A minibinder against a Chloroflexota thioesterase domain

The binder covered a surface made of strands, a stretch of helix and the loops around them, on a thioesterase domain-containing protein from Chloroflexota. All structures and effects were computed by comparing predicted complexes, and none was measured.

Target sequence: MQSSYYPYTHKTQYYETDQMGVIHNSNYFRWFEEARTDFMERVGLPYAKMEEMGLRIAVMDSACSYKAPVRYGDEAIVEQRIIFFNGYKMTIRYRVFRKSDHALCALGETRHALLSADWKPVRLTKERPEIYELFAGYALPFEADEDEAVWRDR

Starting binder, 63 residues: MGRYDVKAYIRYPDLEETEDGLVYKPDAEPEIYVEITDKETGETVTYRLSEEEFERFNVSLLQ

In the starting model, the binder's first strand paired with the target strand running from Met60 to Tyr66. Its second and third strands reached toward the target's Lys89, Leu115 and Trp119, while its helix and tail lay near the target's Asn25, Phe29 and Arg30. Mutations below always refer to the binder.

1. According to the prediction, Y24V with F57H made the binder no better or worse at holding the target. The smaller valine in the third strand still rested on the target's Trp119. In the tail, histidine made a backbone hydrogen bond to the target's His24, which phenylalanine had only grazed. The starting design was kept.

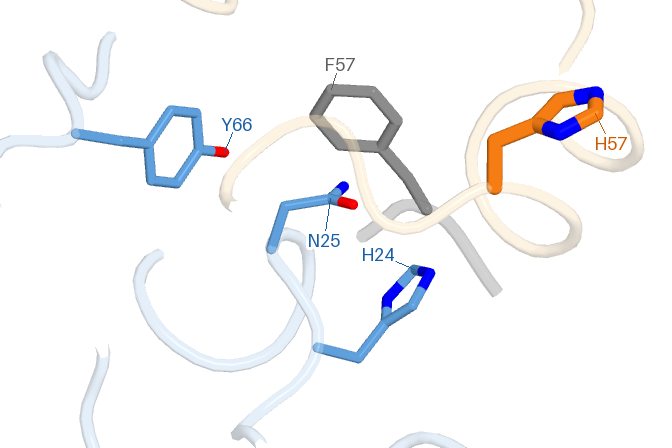
F57H near the target's His24, Asn25 and Tyr66, with the old side chain gray, the new one orange and target residues blue. Only one of the repeated predictions is pictured each time, with dashes for its possible hydrogen bonds; the text goes by what most predictions agree on, which may be fewer bonds.

2. Next came Y9T with F54S, which tended to leave predicted binding alone. Threonine in the first strand kept the target's Ala63 but lost Arg154, and serine in the helix gave up the target's Ser26 and Phe29. The binder shifted, and new backbone hydrogen bonds from its Arg56 may have offset the losses.

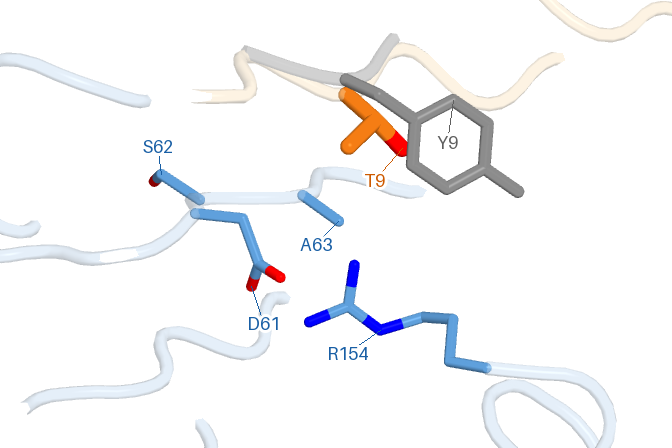
Y9T with the target's Asp61, Ser62, Ala63 and Arg154.

3. A8K, R11H, F57Y and L61E on the target: probable impairment, as modelled. Lys8, His11 and Tyr57 all gained hydrogen bonds, while Glu61 in the tail made no lasting contact. Lysine put a charge beside the target's Phe29 and Tyr66, where a small nonpolar alanine had sat, which may have cost more than the bonds returned.

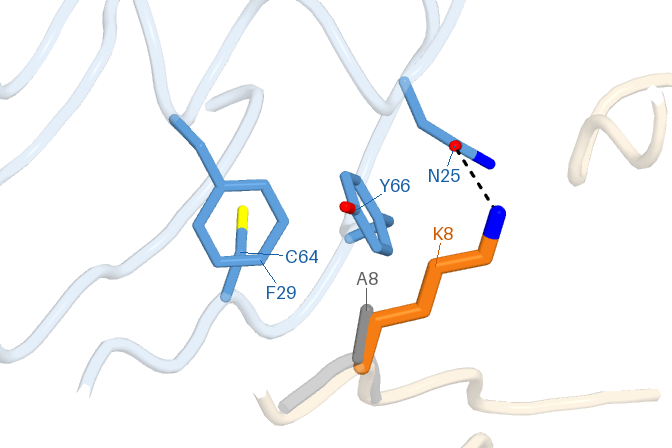
A8K with the target's Asn25, Phe29, Cys64 and Tyr66.

4. The modelled interface after E55R and F57E was plausibly as stable as before. Reversing the charge in the helix replaced a salt bridge to the target's Arg30 with a like-charge encounter, while both new residues made backbone hydrogen bonds to the target's His24. The bridge seemed dispensable.

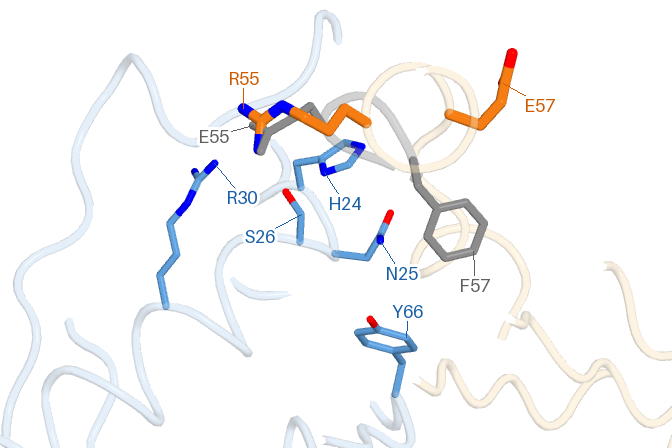
E55R and F57E with the target's His24, Asn25, Ser26 and Arg30.

5. Under A8N, Y12W, L15A and E55D, predicted binding was worse. Asn8, Trp12 and Asp55 each added hydrogen bonds, but alanine in the second strand largely lost leucine's contact with the target's Leu115. That loss, or another polar side chain beside the target's Phe29, could have been responsible.

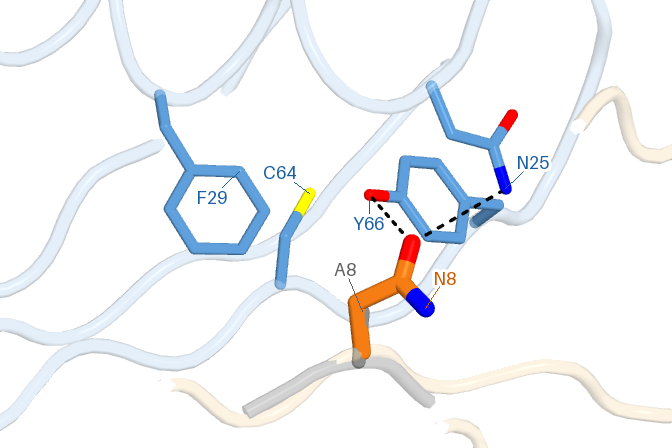
A8N with the target's Asn25, Phe29, Cys64 and Tyr66.

6. According to the prediction, K7G, Y9R, E17H and F57W left the binder's hold about the same. Glycine lost the target's Ser65 and Val150, arginine approached the like-charged target Arg111, and histidine gave up the salt bridge to the target's Lys89. The large Trp57 may have compensated by settling against the target's Asn25 and Tyr66.

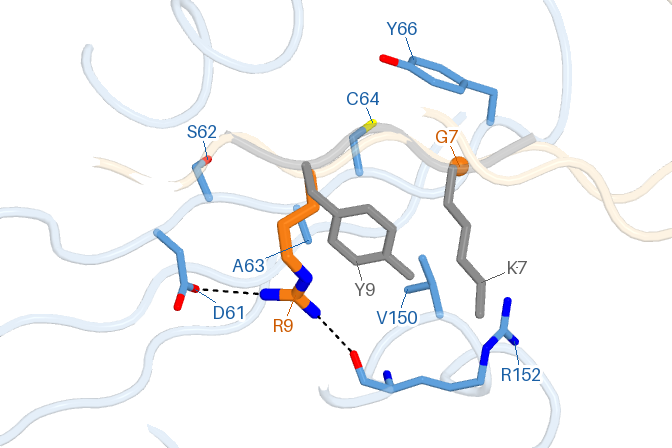
Y9R and K7G with target residues including Asp61, Ala63, Cys64 and Val150.

7. The next variant, V6I with Y12S, tended to leave computed binding unchanged. Isoleucine matched valine's contacts with the target's Tyr66. Serine, in the loop after the first strand, covered less surface than tyrosine but kept the backbone pairing with the target's Met60 and added a hydrogen bond to the target's Val59 backbone.

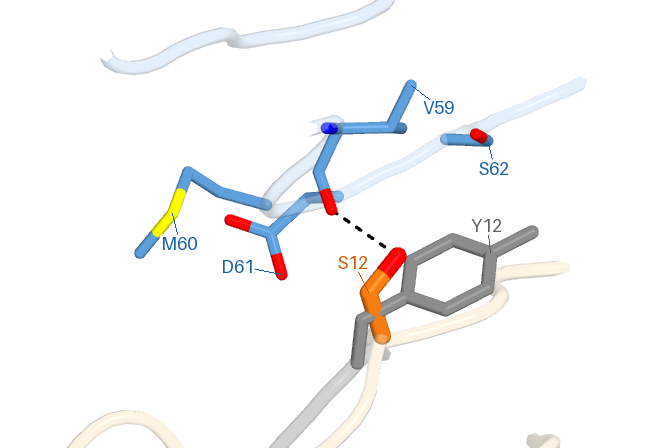
Y12S with the target's Val59, Met60, Asp61 and Ser62.

8. R11K and Y33L on the target: probable improvement, as modelled. The contacts did not explain it. Lysine, like arginine, only brushed the target's Met60 and Asp61, and position 33 in the fourth strand had no lasting target contact either way. This variant became the best design so far, and both mutations were carried forward.

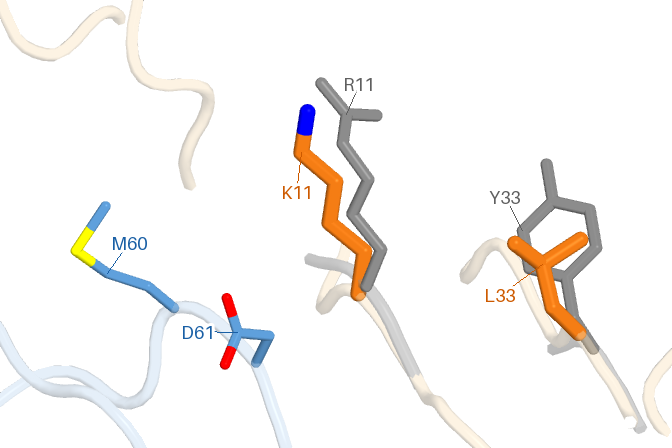
R11K and Y33L, with the target's Met60 and Asp61.

9. The modelled interface after E17I, L22W, Y24N and F54L was plausibly much less stable. Isoleucine traded the salt bridge to the target's Lys89 for contact with Ala113. Trp22 reached the target's Trp119 as Asn24 let go of it, and Leu54 lost the target's Phe29. Backbone hydrogen bonds from the binder's Phe57 and Val59 also vanished, so no single cause stood out.

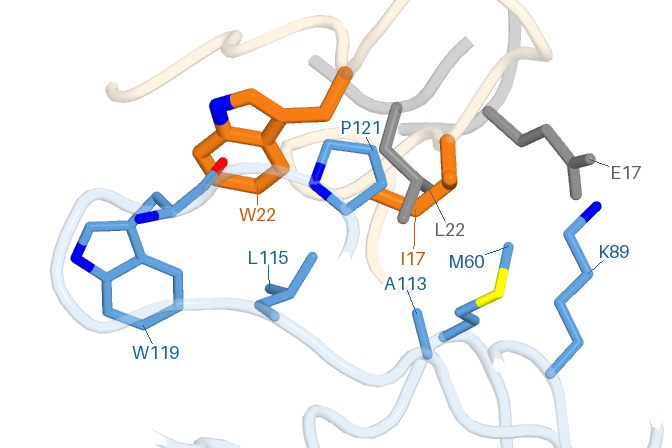
L22W and E17I with target residues including Lys89, Ala113, Leu115 and Trp119.

10. Under Y12F, Y24K, F57Y and S60N, predicted binding was worse. Phe12 kept its backbone pairing, and Lys24 still lay on the target's Trp119. In the tail, Tyr57 lost the backbone hydrogen bonds that Phe57 made to the target's His24 and Asn25 in the best design so far, and Asn60 drew away from the target's Val22. A looser tail was a possible cause.

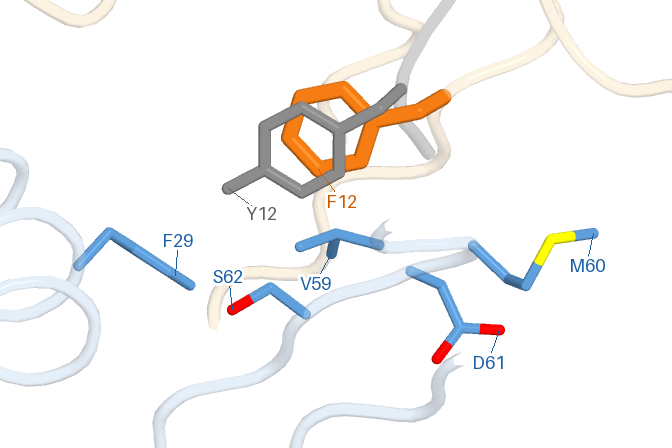
Y12F with the target's Phe29, Val59, Met60, Asp61 and Ser62.

11. According to the prediction, L15Q, E17D, F54L and E55Y made the binder far worse at holding the target. The helix kept its contacts, with Tyr55 also leaning on the target's His24. The second strand lost its hold: polar glutamine left the target's Leu115, and aspartate, one carbon shorter than glutamate, no longer reached the target's Lys89.

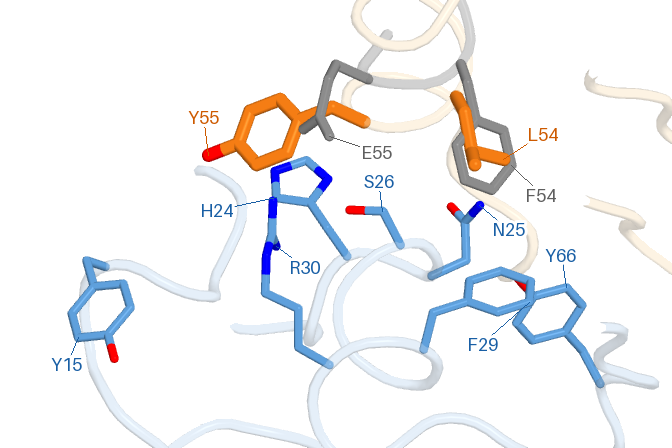
F54L and E55Y with target residues including His24, Ser26, Phe29 and Arg30.

12. Then came E17D, L22A, E55D and R56I, which tended to worsen predicted binding greatly. Aspartate at 17 again missed the target's Lys89, while Ala22 and Ile56 made only glancing contacts. Asp55 formed a salt bridge with the target's Arg30, which did not rescue the variant. The binder's first strand also lost contact with the target's Val150 and Arg154.

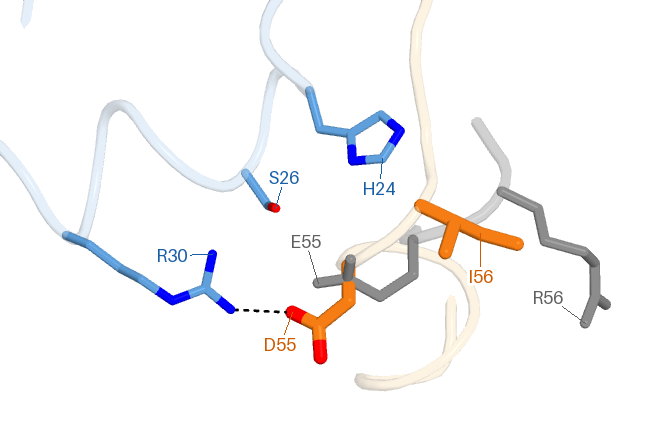
E55D and R56I with the target's His24, Ser26 and Arg30.

13. V6N, Y24W, R56Y and N58H on the target: probable large impairment, as modelled. Asparagine kept the strand pairing but lost valine's nonpolar contact with the target's Tyr66. Trp24 stayed on the target's Trp119, and Tyr56 gained the target's His24. His58 lost asparagine's hydrogen bond to the target's Asp18, and the neighboring backbone bonds rearranged, suggesting a poorly seated tail.

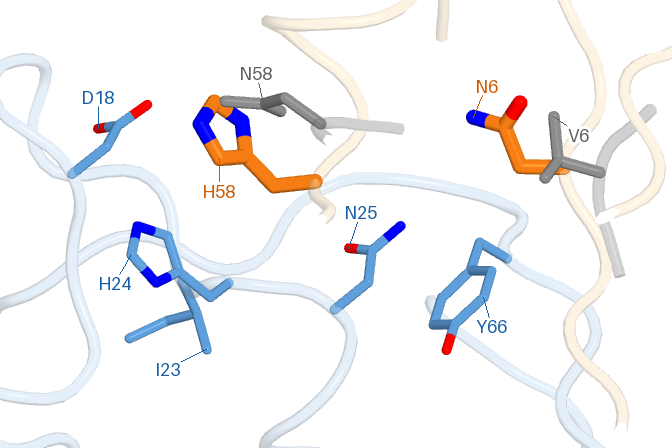
N58H and V6N with the target's Asp18, His24, Asn25 and Tyr66.

14. The modelled interface after Y12W and L22A was plausibly less stable. Despite its size, tryptophan touched less than tyrosine had, losing the target's Asp61 and Ser62. Position 22 made only light contact before and after, but the binder's Leu15 came off the target's Leu115. Leu22 may have been supporting that patch from the adjacent strand.

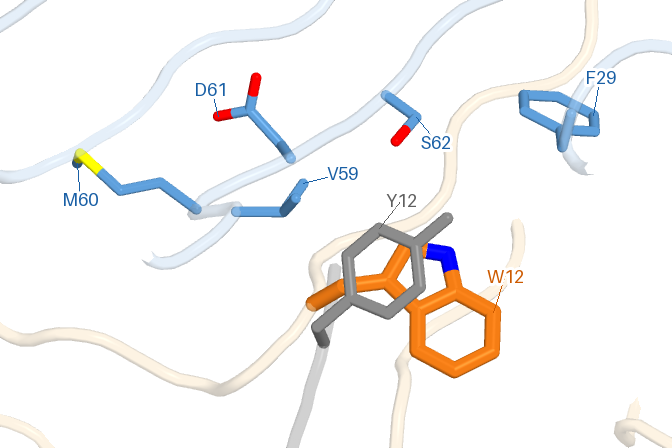
Y12W with the target's Phe29, Val59, Met60, Asp61 and Ser62.

15. Under F54M and V59I, predicted binding was much worse. Methionine kept phenylalanine's contacts with the target's Ser26 and Phe29. Isoleucine reached the target's Pro69 but lost its backbone hydrogen bond to Asn25, and the binder's Phe57 lost its backbone bonds too. Even one extra carbon at 59 may have displaced the tail, though the two mutations were not separated.

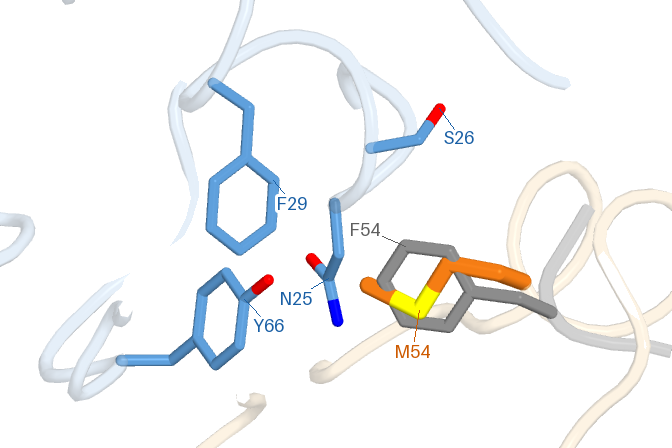
F54M with the target's Asn25, Ser26, Phe29 and Tyr66.

16. According to the prediction, K7F, I10N, Y12F and V59E made the binder far worse at holding the target. Phe7 spread along the target strand but lost the hydrogen bond to Val150, and Phe12 kept most of tyrosine's contacts. Asn10 gave up the target's Phe29, and Glu59 gave up Tyr66. Polar replacements probably suited these aromatic surfaces poorly.

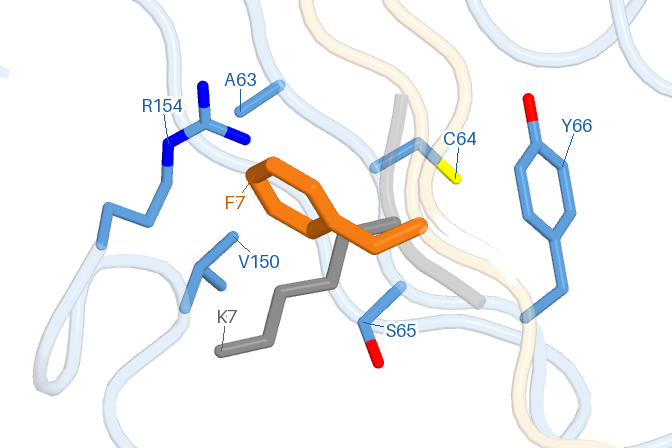
K7F with target residues including Ala63, Ser65, Val150 and Arg154.

17. The next variant carried D14P, Y24L, V59F and Q63D, which tended to worsen computed binding. Neither Pro14, in a loop, nor the terminal Asp63 made lasting contact. Leu24 lost the target's Trp119, and Phe59, despite its bulk, lost the target's Tyr66. This again suggested that valine fitted position 59 better than larger residues.

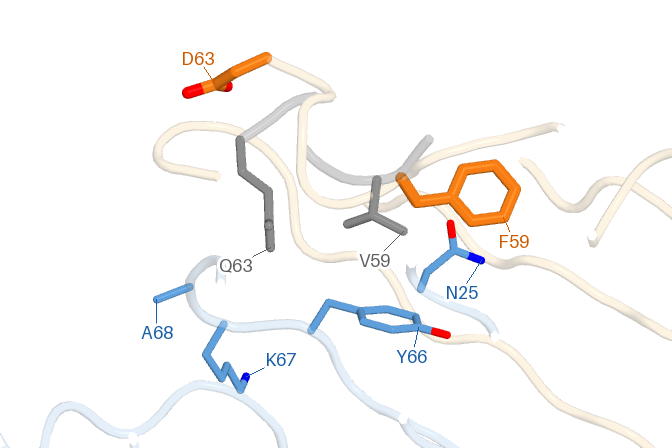
V59F and Q63D with the target's Asn25, Tyr66, Lys67 and Ala68.

18. P13L, L15F, E55L and S60W on the target: probable improvement, as modelled. Unlike proline, leucine has a backbone NH, and Leu13 added a backbone hydrogen bond with the target's Met60 while touching Trp119. Phe15 extended its contact from the target's Leu115 to Met60 and Ala113, and Leu55 kept the backbone bond to the target's His24.

Where serine had touched only the target's Val22, Trp60 also lay against Tyr28 and the stretch from Tyr66 to Pro69, and hydrogen-bonded to the Ile23 backbone. Burying more nonpolar surface probably helped, although no mutation was tested alone. All four were carried forward.

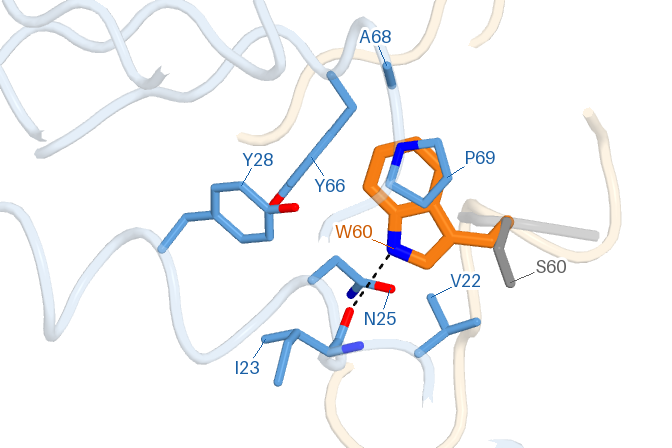
S60W with target residues including Val22, Ile23, Tyr28, Tyr66 and Pro69.

Variant 18 was the best design overall, combining R11K and Y33L with P13L, L15F, E55L and S60W. Its interface was predicted with confidence, and its computed binding was far better than that of the starting design.

Final binder: MGRYDVKAYIKYLDFEETEDGLVYKPDAEPEILVEITDKETGETVTYRLSEEEFLRFNVWLLQ

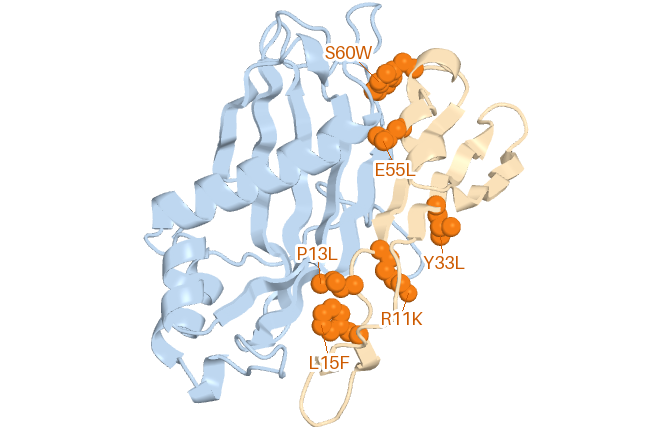
The whole final complex, with the target pale blue, the binder pale orange and the side chains that differ from the start as orange spheres.

The predictions favored a binder that paired backbones with the target from Met60 to Tyr66, through binder positions 6, 8, 10, 12 and 13. Beside the target's Phe29 and Tyr66, they favored nonpolar side chains: valine or isoleucine at 6, alanine at 8 and isoleucine at 10. Position 12 accepted tyrosine or serine, whereas every variant with phenylalanine or tryptophan there did worse.

On one flank, the models favored a large hydrophobic residue at 15 against the target's Met60, Ala113 and Leu115, with leucine at 22 and a side chain at 24 that reached the target's Trp119. Glutamate at 17 reached the target's Lys89, although one variant lost that bridge without penalty. On the other flank, they favored asparagine at 58 for the target's Asp18, valine at 59 for Asn25 and Tyr66, and tryptophan at 60 between the target's Val22, Tyr28 and Pro69.

Changes to avoid, by these predictions, were polar residues at 6, 8, 10 or 15, aspartate at 17, and replacement of the binder's Leu22 or Val59. A salt bridge to the target's Arg30 offered no evident benefit. Because mutations always came in groups, each of these preferences remained an inference.